Substitutions in a minibinder against a Palpitomonas bilix RING-type protein

The target was a RING-type domain-containing protein from Palpitomonas bilix.

Target sequence: MDGEKKRREETEKENAELQQKIEQLEAQLRSAFVLPDLDKQQSAIELQELEKKGYEMVKKIRQARERQVRREREAAETEKQCKICYANDASHALLPCGHFCVCEECLPHLRQCPICNGDFVDSNRIYQA

Starting binder: MDLIEELKKAKTMDELISVAVKFYDYMKENPGSPDYKEIKYDFMVNMHLVGMRIIDEEEDEDEKFRKERFFRDAHRELYKKLKKLGQ

The two are predicted to dock like this:
């Protein structure tokens, strides 16, 4: 009997068993972020590594949230502003296109909409109640 | 003067700002022109149209945000400078 073949087969069986154990541990670790039983079958070092991964995930989420809040605030501020001066709030909609985009100071000097480049013939003041 | 046509050809924010600087220099040399306000507001309208087009063409959300903020600040500053020149 070829002893080399027998050893090779035993090693392949051991590798398969280790791979199955690794997959089980990976599933257990992934479930740790869904409120797992963290006291089971985990060392202090393993728990420390999970804590580190959790912190990094929270840090990334926090950074993304802060960027999104900043973007939304800037968009809200810009949406309200006159598109000519960016100093006054818009107060007039241009007709016929309907864009609400210019303040009272800039309006008399315009010939075309800064949003769509359309000619306009009239405007409506929009009053806030 | 062909600065509005040069502005319409701008494909990047750097090109847009370069034209805006040329426009400011032109208006600085011609502060008493009888059509000063008309030229100023015509440029500001076209600058906004071109700037928005450049921003809308950006597919990366982070870069789009940076371009929008940069453009808004530059547009406002040009208006302020031109208004001060016309006083």
């Amino acid at each position: 009997m070829d002893g080399e073949k027998k050893r090779r087969e035993e090693t392949e069986k051991e590798n398969a068993e280790l791979q199955q154990k690794i997959e089980q541990l990976e599933a257990q670790l992934r479930s740790a972020f869904v409120l797992p039983d963290l006291d089971k079958q985990q060392s202090a070092i393993e728990l420390q590594e999970l804590e580190k991964k959790g912190y990094e995930m929270v840090k990334k989420i926090r950074q993304a949230r802060e960027r999104q809040v900043r973007r939304e605030r800037e968009a809200a501020e810009t949406e309200k502003q006159c598109k000519i001066c960016y100093a006054n709030d818009a107060s007039h909609a241009l007709l016929p296109c309907g864009h609400f985009c210019v303040c009272e100071e800039c309006l008399p000097h315009l010939r075309q909409c800064p949003i769509c480049n359309g000619d306009f013939v009239d405007s409506n003041r929009i009053y806030q109640a | 003067m062909d600065l509005i046509e040069e502005l319409k050809k701008a494909k990047t924010m750097d090109e847009l700002i370069s034209v805006a600087v040329k426009f400011y220099d032109y208006m600085k040399e011609n502060p008493g022109s009888p059509d000063y306000k008309e030229i100023k507001y015509d440029f500001m309208v076209n600058m906004h149209l071109v700037g928005m087009r450049i921003i809308d063409e950006e597919e990366d959300e982070d870069e789009k945000f940076r371009k929008e903020r940069f453009f808004r600040d530059a547009h406002r500053e040009l208006y302020k400078k031109l208004k001060k020149l016309g006083q």

All structures and binding outcomes here come from computation, not experiment.

E38Q was computed to be neutral. Binder E38, in helix 3, had formed a salt bridge with target R111, and glutamine kept only the packing. Binder D42 picked up a salt bridge to the same arginine, which may have compensated. The starting design remained the incumbent.

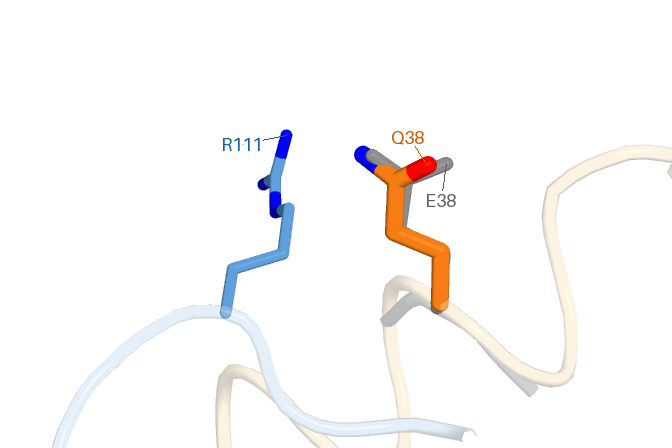
E38Q beside target R111, with the old side chain in gray, the new one in orange and target residues in blue. The close-ups each come from a single predicted structure, whose polar contacts are dashed; a bond that most other predictions lack is treated as absent in the text.

V45Q/E61A was expected to reduce affinity and was dropped. In helix 3, valine had packed against target P114, whereas glutamine lay against I84 and Q112 and hydrogen-bonded to the Q112 backbone. Binder Y41 and L49 also lost nonpolar contacts. Position 61, in helix 4, only grazed target R71 either way, so disturbed packing around 45 seemed the likelier cause.

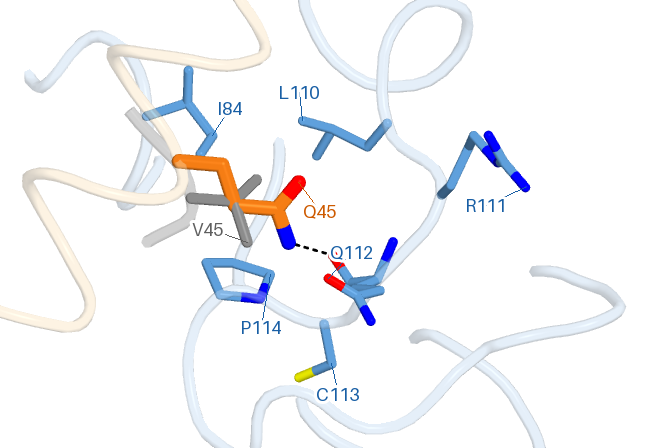
V45Q among target I84, Q112 and P114.

With E61R, predicted binding was essentially unchanged. The arginine hydrogen-bonded to target Q68 but brought a positive charge near R71, and the two effects may have canceled. The incumbent kept E61.

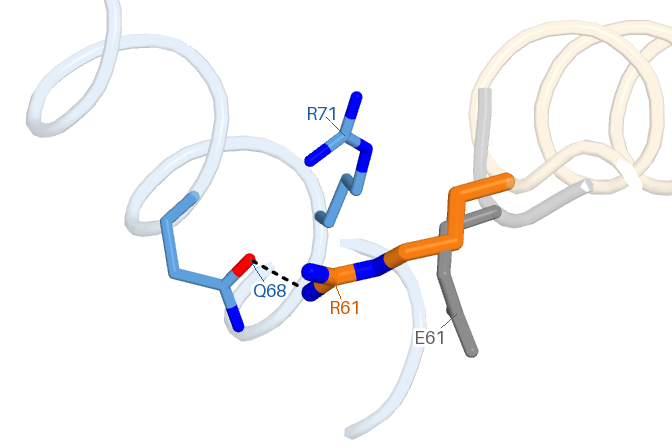
E61R with target Q68 and R71.

F65L also came out about even in the model and was not kept. The helix 4 phenylalanine had rested on target R71 and E74, while leucine reached only R71. An aromatic ring was apparently dispensable here.

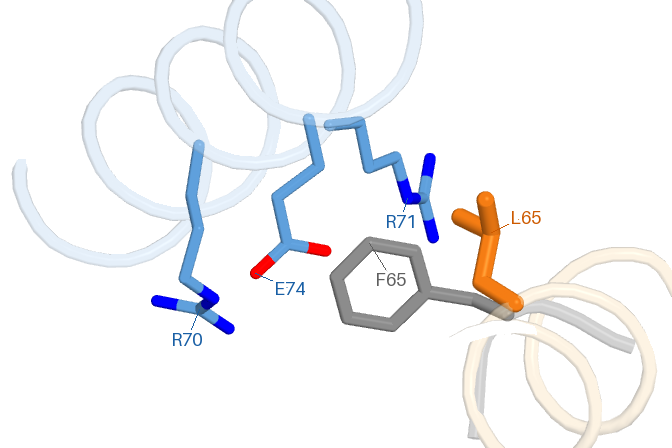
F65L near target R71 and E74.

L49H was expected to leave affinity about the same. In helix 3, leucine had covered the target loop from P114 to N117. Histidine still packed on C116 and N117, but hydrogen-bonded to the I115 backbone, while its main chain bonded to that of P114. Polar contacts seemed able to replace some packing, though the incumbent stayed.

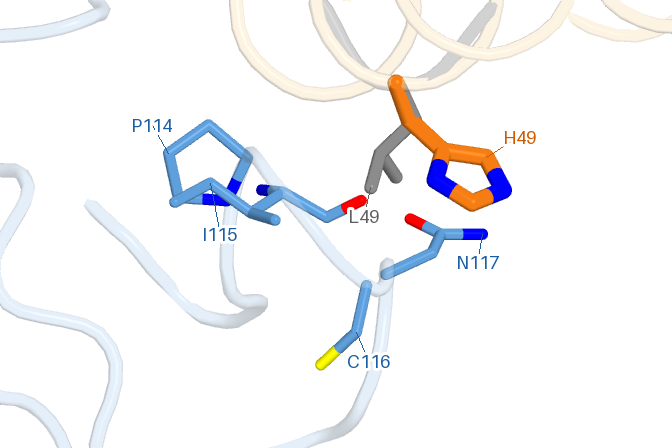
L49H along target P114 to N117, with the old binder superimposed on the new pose.

H48N made the binder more likely to bind, by the model, and became the incumbent. The helix 3 histidine had packed on target K83, Y86 and P114, hydrogen-bonding to Y86 and the P114 backbone. Asparagine kept both bonds with less packing. Its compact amide perhaps satisfied those partners more comfortably than the ring did.

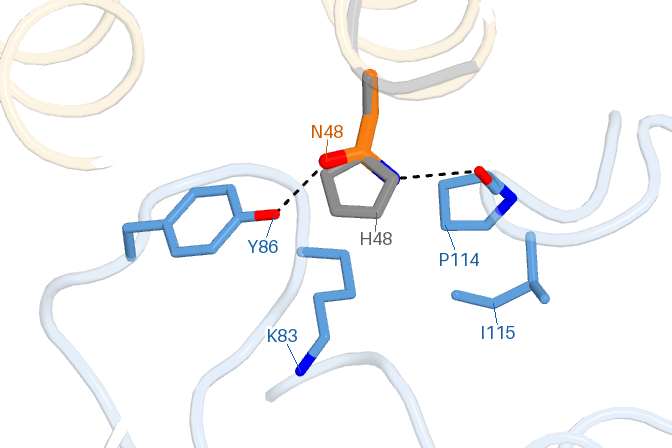
H48N between target K83, Y86 and P114.

L49S/E68M was expected to enhance affinity, and both substitutions joined N48 in the incumbent. Serine gave up leucine's packing, leaving a main-chain hydrogen bond to target P114. In helix 4, E68 had made no lasting contact, but methionine's flexible, nonpolar side chain settled on target A75 and T78. Binder V45 also gained target Q112, and N46 bonded to N117, although Y79 lost C106. A closer fit to the loop, the new methionine patch or both could have been responsible.

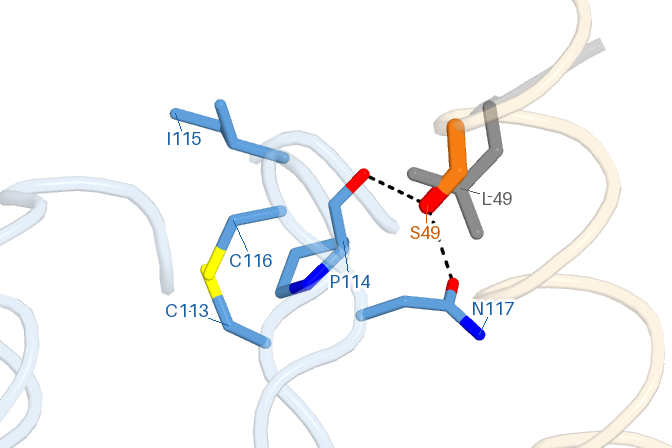
L49S beside the target loop from C113 to N117.

N48V was computed to be unfavorable and was discarded. In the incumbent, asparagine packed on target K83, Y86 and P114 as well as making its two hydrogen bonds. Valine touched K83 and P114 but could form neither bond, and binder K37 and M44 lost their contacts with target H109 and I84. The site appeared to need a polar side chain.

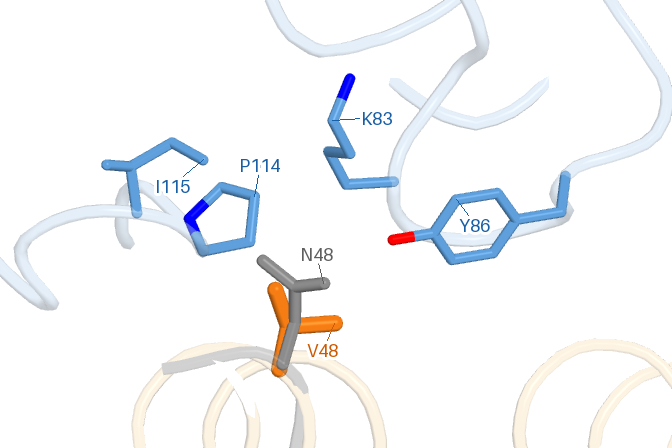
N48V with target K83, Y86 and P114.

The N46R/R72L variant was less likely to bind, by the model, so the incumbent stood. Arginine at 46 merely packed on target N117, where asparagine had hydrogen-bonded. In helix 4, leucine preserved R72's packing on target T78 and Y86 but lost the salt bridge to E74 and the hydrogen bond to T78. Binder M44, M52 and M68 lost packing too. Both substitutions removed polar interactions, so neither could be blamed alone.

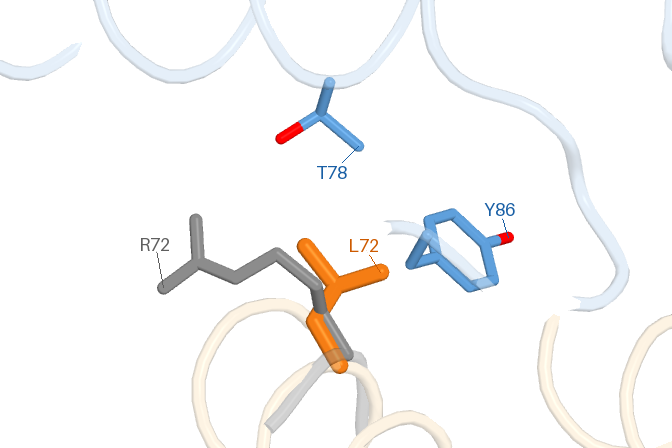
R72L against target T78 and Y86, with the old binder superimposed on the new pose.

N48M/K83R was expected to reduce affinity sharply and was rejected. Methionine packed on the same target residues as asparagine but, like valine, lacked its hydrogen bonds. The binder's own position 83, in helix 4, went from no stable contact to a salt bridge with target E105. Meanwhile, binder M44 and H75 lost packing on I84, and R76 lost its bond to the Y86 backbone. This fitted a need for hydrogen bonding at 48, though K83R may have contributed.

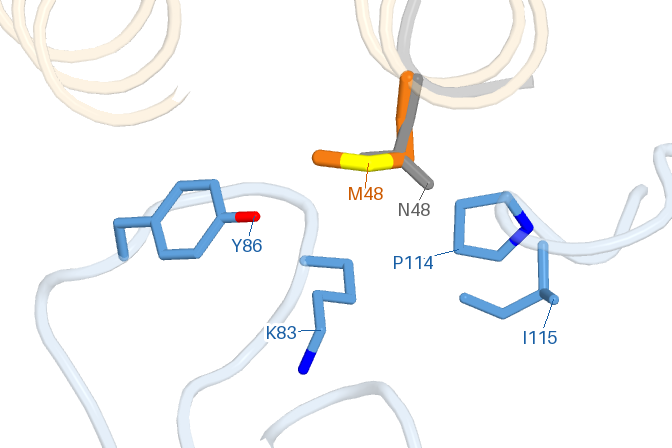
N48M with target K83, Y86 and P114.

D42Y/K83H was computed to be neutral and was not adopted. Aspartate and tyrosine at 42 both just brushed target Q112, and binder position 83 made no lasting contact with either side chain. Binder Y79 regained target C106 without evident benefit.

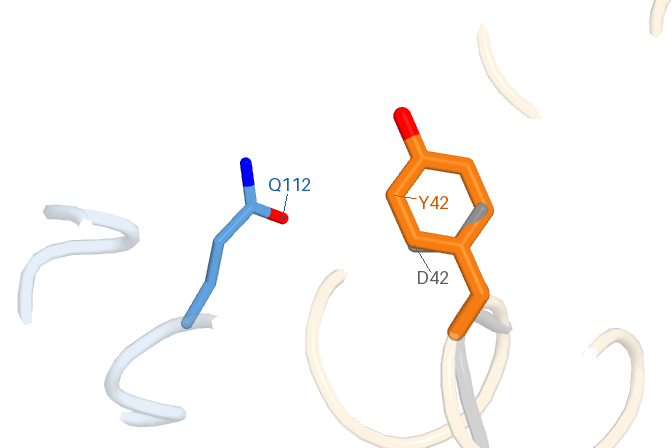
D42Y near target Q112.

Y41R/M52F left the binder far less likely to bind, by the model, and was dropped. In helix 3, Y41 had nestled among target I84, C106, H109 and L110, and M52 had packed on I115. The variant could not be placed reliably, so its contacts were unknown. Putting a charge into the largely nonpolar tyrosine site was a plausible cause, but the rigid phenylalanine could also have interfered.

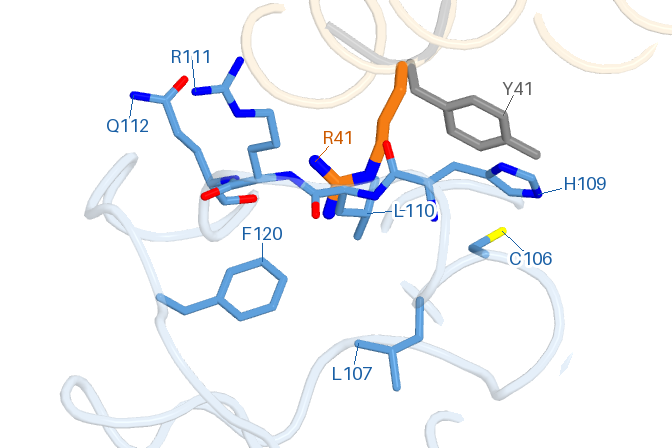
Y41R near target C106, H109 and L110, with the variant superimposed on the earlier design's pose.

For K28L/N46Q, expected affinity hardly moved and the incumbent stayed. Position 28, in helix 2, had no persistent target contact before or after, and glutamine preserved asparagine's hydrogen bond to target N117. Elsewhere, binder D42 gained a salt bridge to R111 and F71 reached Y86, while Y41 lost C106.

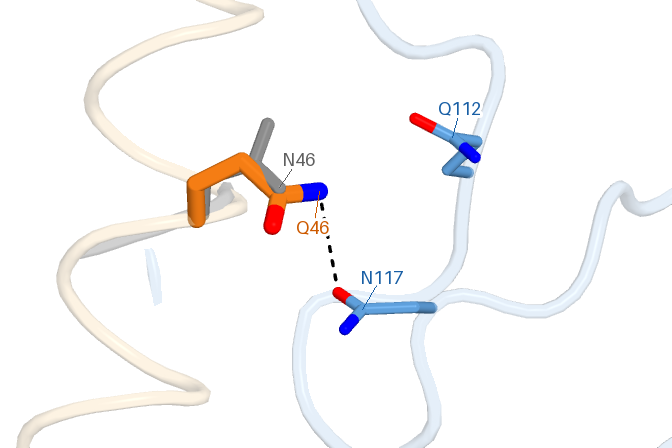
N46Q with target Q112 and N117.

D42E/F65M was computed to be unfavorable and was set aside. Glutamate lost the faint contact with target Q112, and methionine kept E74 but left R71. Binder R72 also lost its salt bridge to E74 and its packing on T78. Since leucine at 65 had kept R71 and been tolerated, a disturbance along helix 4 was possible, but D42E could not be excluded.

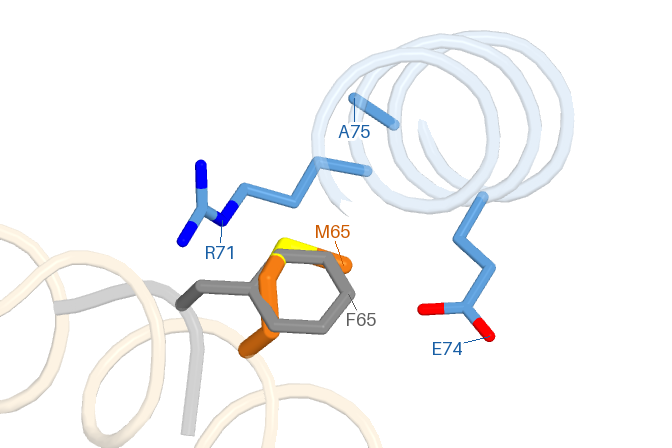
F65M near target R71, E74 and A75.

V45Q/M68N was expected to reduce affinity greatly and was not kept. Glutamine again abandoned target P114, packing on I84 and bonding to the R111 and Q112 backbone. Asparagine at 68 lost methionine's hold on A75 and T78. Binder K37, Y41 and M44 lost contacts, and R69 came near the like-charged target R70. Nonpolar packing was thus lost on both helices, which probably outweighed the new contacts.

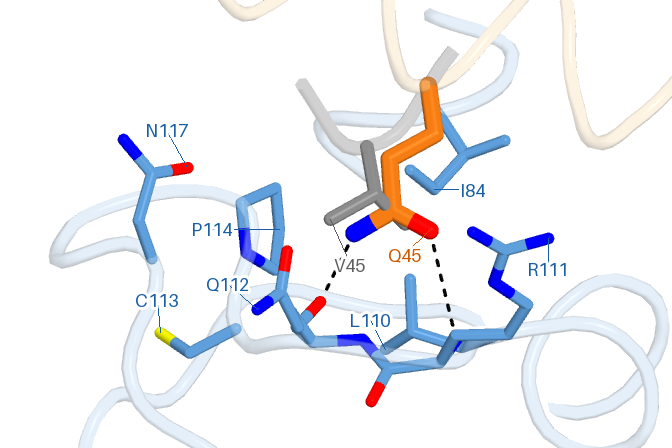
V45Q among target I84, R111, Q112 and P114.

N46G was computed to be about neutral, leaving the incumbent in place. Glycine gave up the hydrogen bond to target N117, while binder S49 gained one to the I115 backbone. The N117 bond therefore looked dispensable or replaceable.

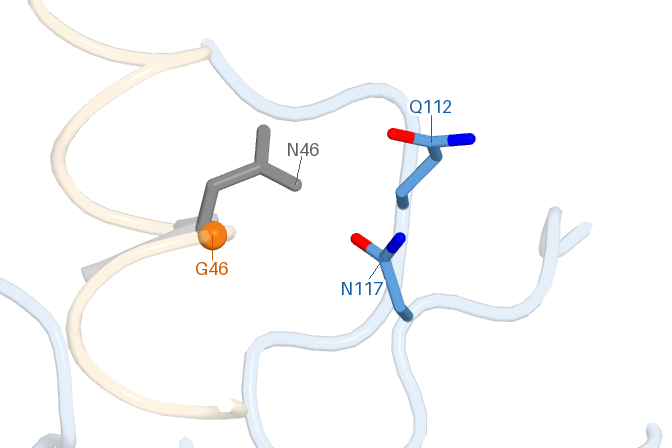
N46G near target Q112 and N117.

The best design overall was H48N/L49S/E68M, which had a confidently modelled interface and was much more likely to bind than the starting design, by the model.

Final binder: MDLIEELKKAKTMDELISVAVKFYDYMKENPGSPDYKEIKYDFMVNMNSVGMRIIDEEEDEDEKFRKMRFFRDAHRELYKKLKKLGQ

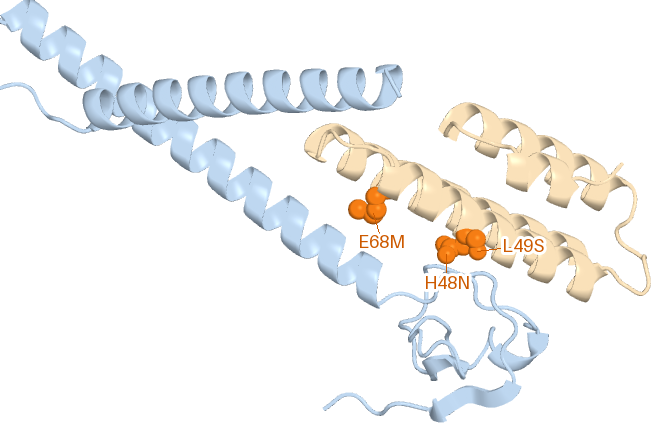
The final complex, with the target in pale blue, the binder in pale orange and side chains that differ from the start as orange spheres.

The predictions favored a compact hydrogen-bonding side chain at binder position 48, with asparagine linking target Y86 and the P114 backbone. Around it, helix 3 supplied the aromatic Y41 for target I84, C106, H109 and L110, and the nonpolar M44, V45 and M52 for I84, P114 and I115. Serine at 49 was favored together with methionine at 68, which covered target A75 and T78. Helix 4 also offered the charged R72 to target E74 and T78, while H75, R76 and Y79, never varied, held the loop from K83 to Y86.

The model argued against nonpolar residues at 48. On evidence from paired substitutions only, it also disfavored glutamine at 45, asparagine at 68, leucine at 72, Y41R/M52F and D42E/F65M. Binder positions 28, 38, 42, 46, 61, 65 and 83 each tolerated at least one replacement, and an added salt bridge or hydrogen bond did not by itself ensure better predicted binding.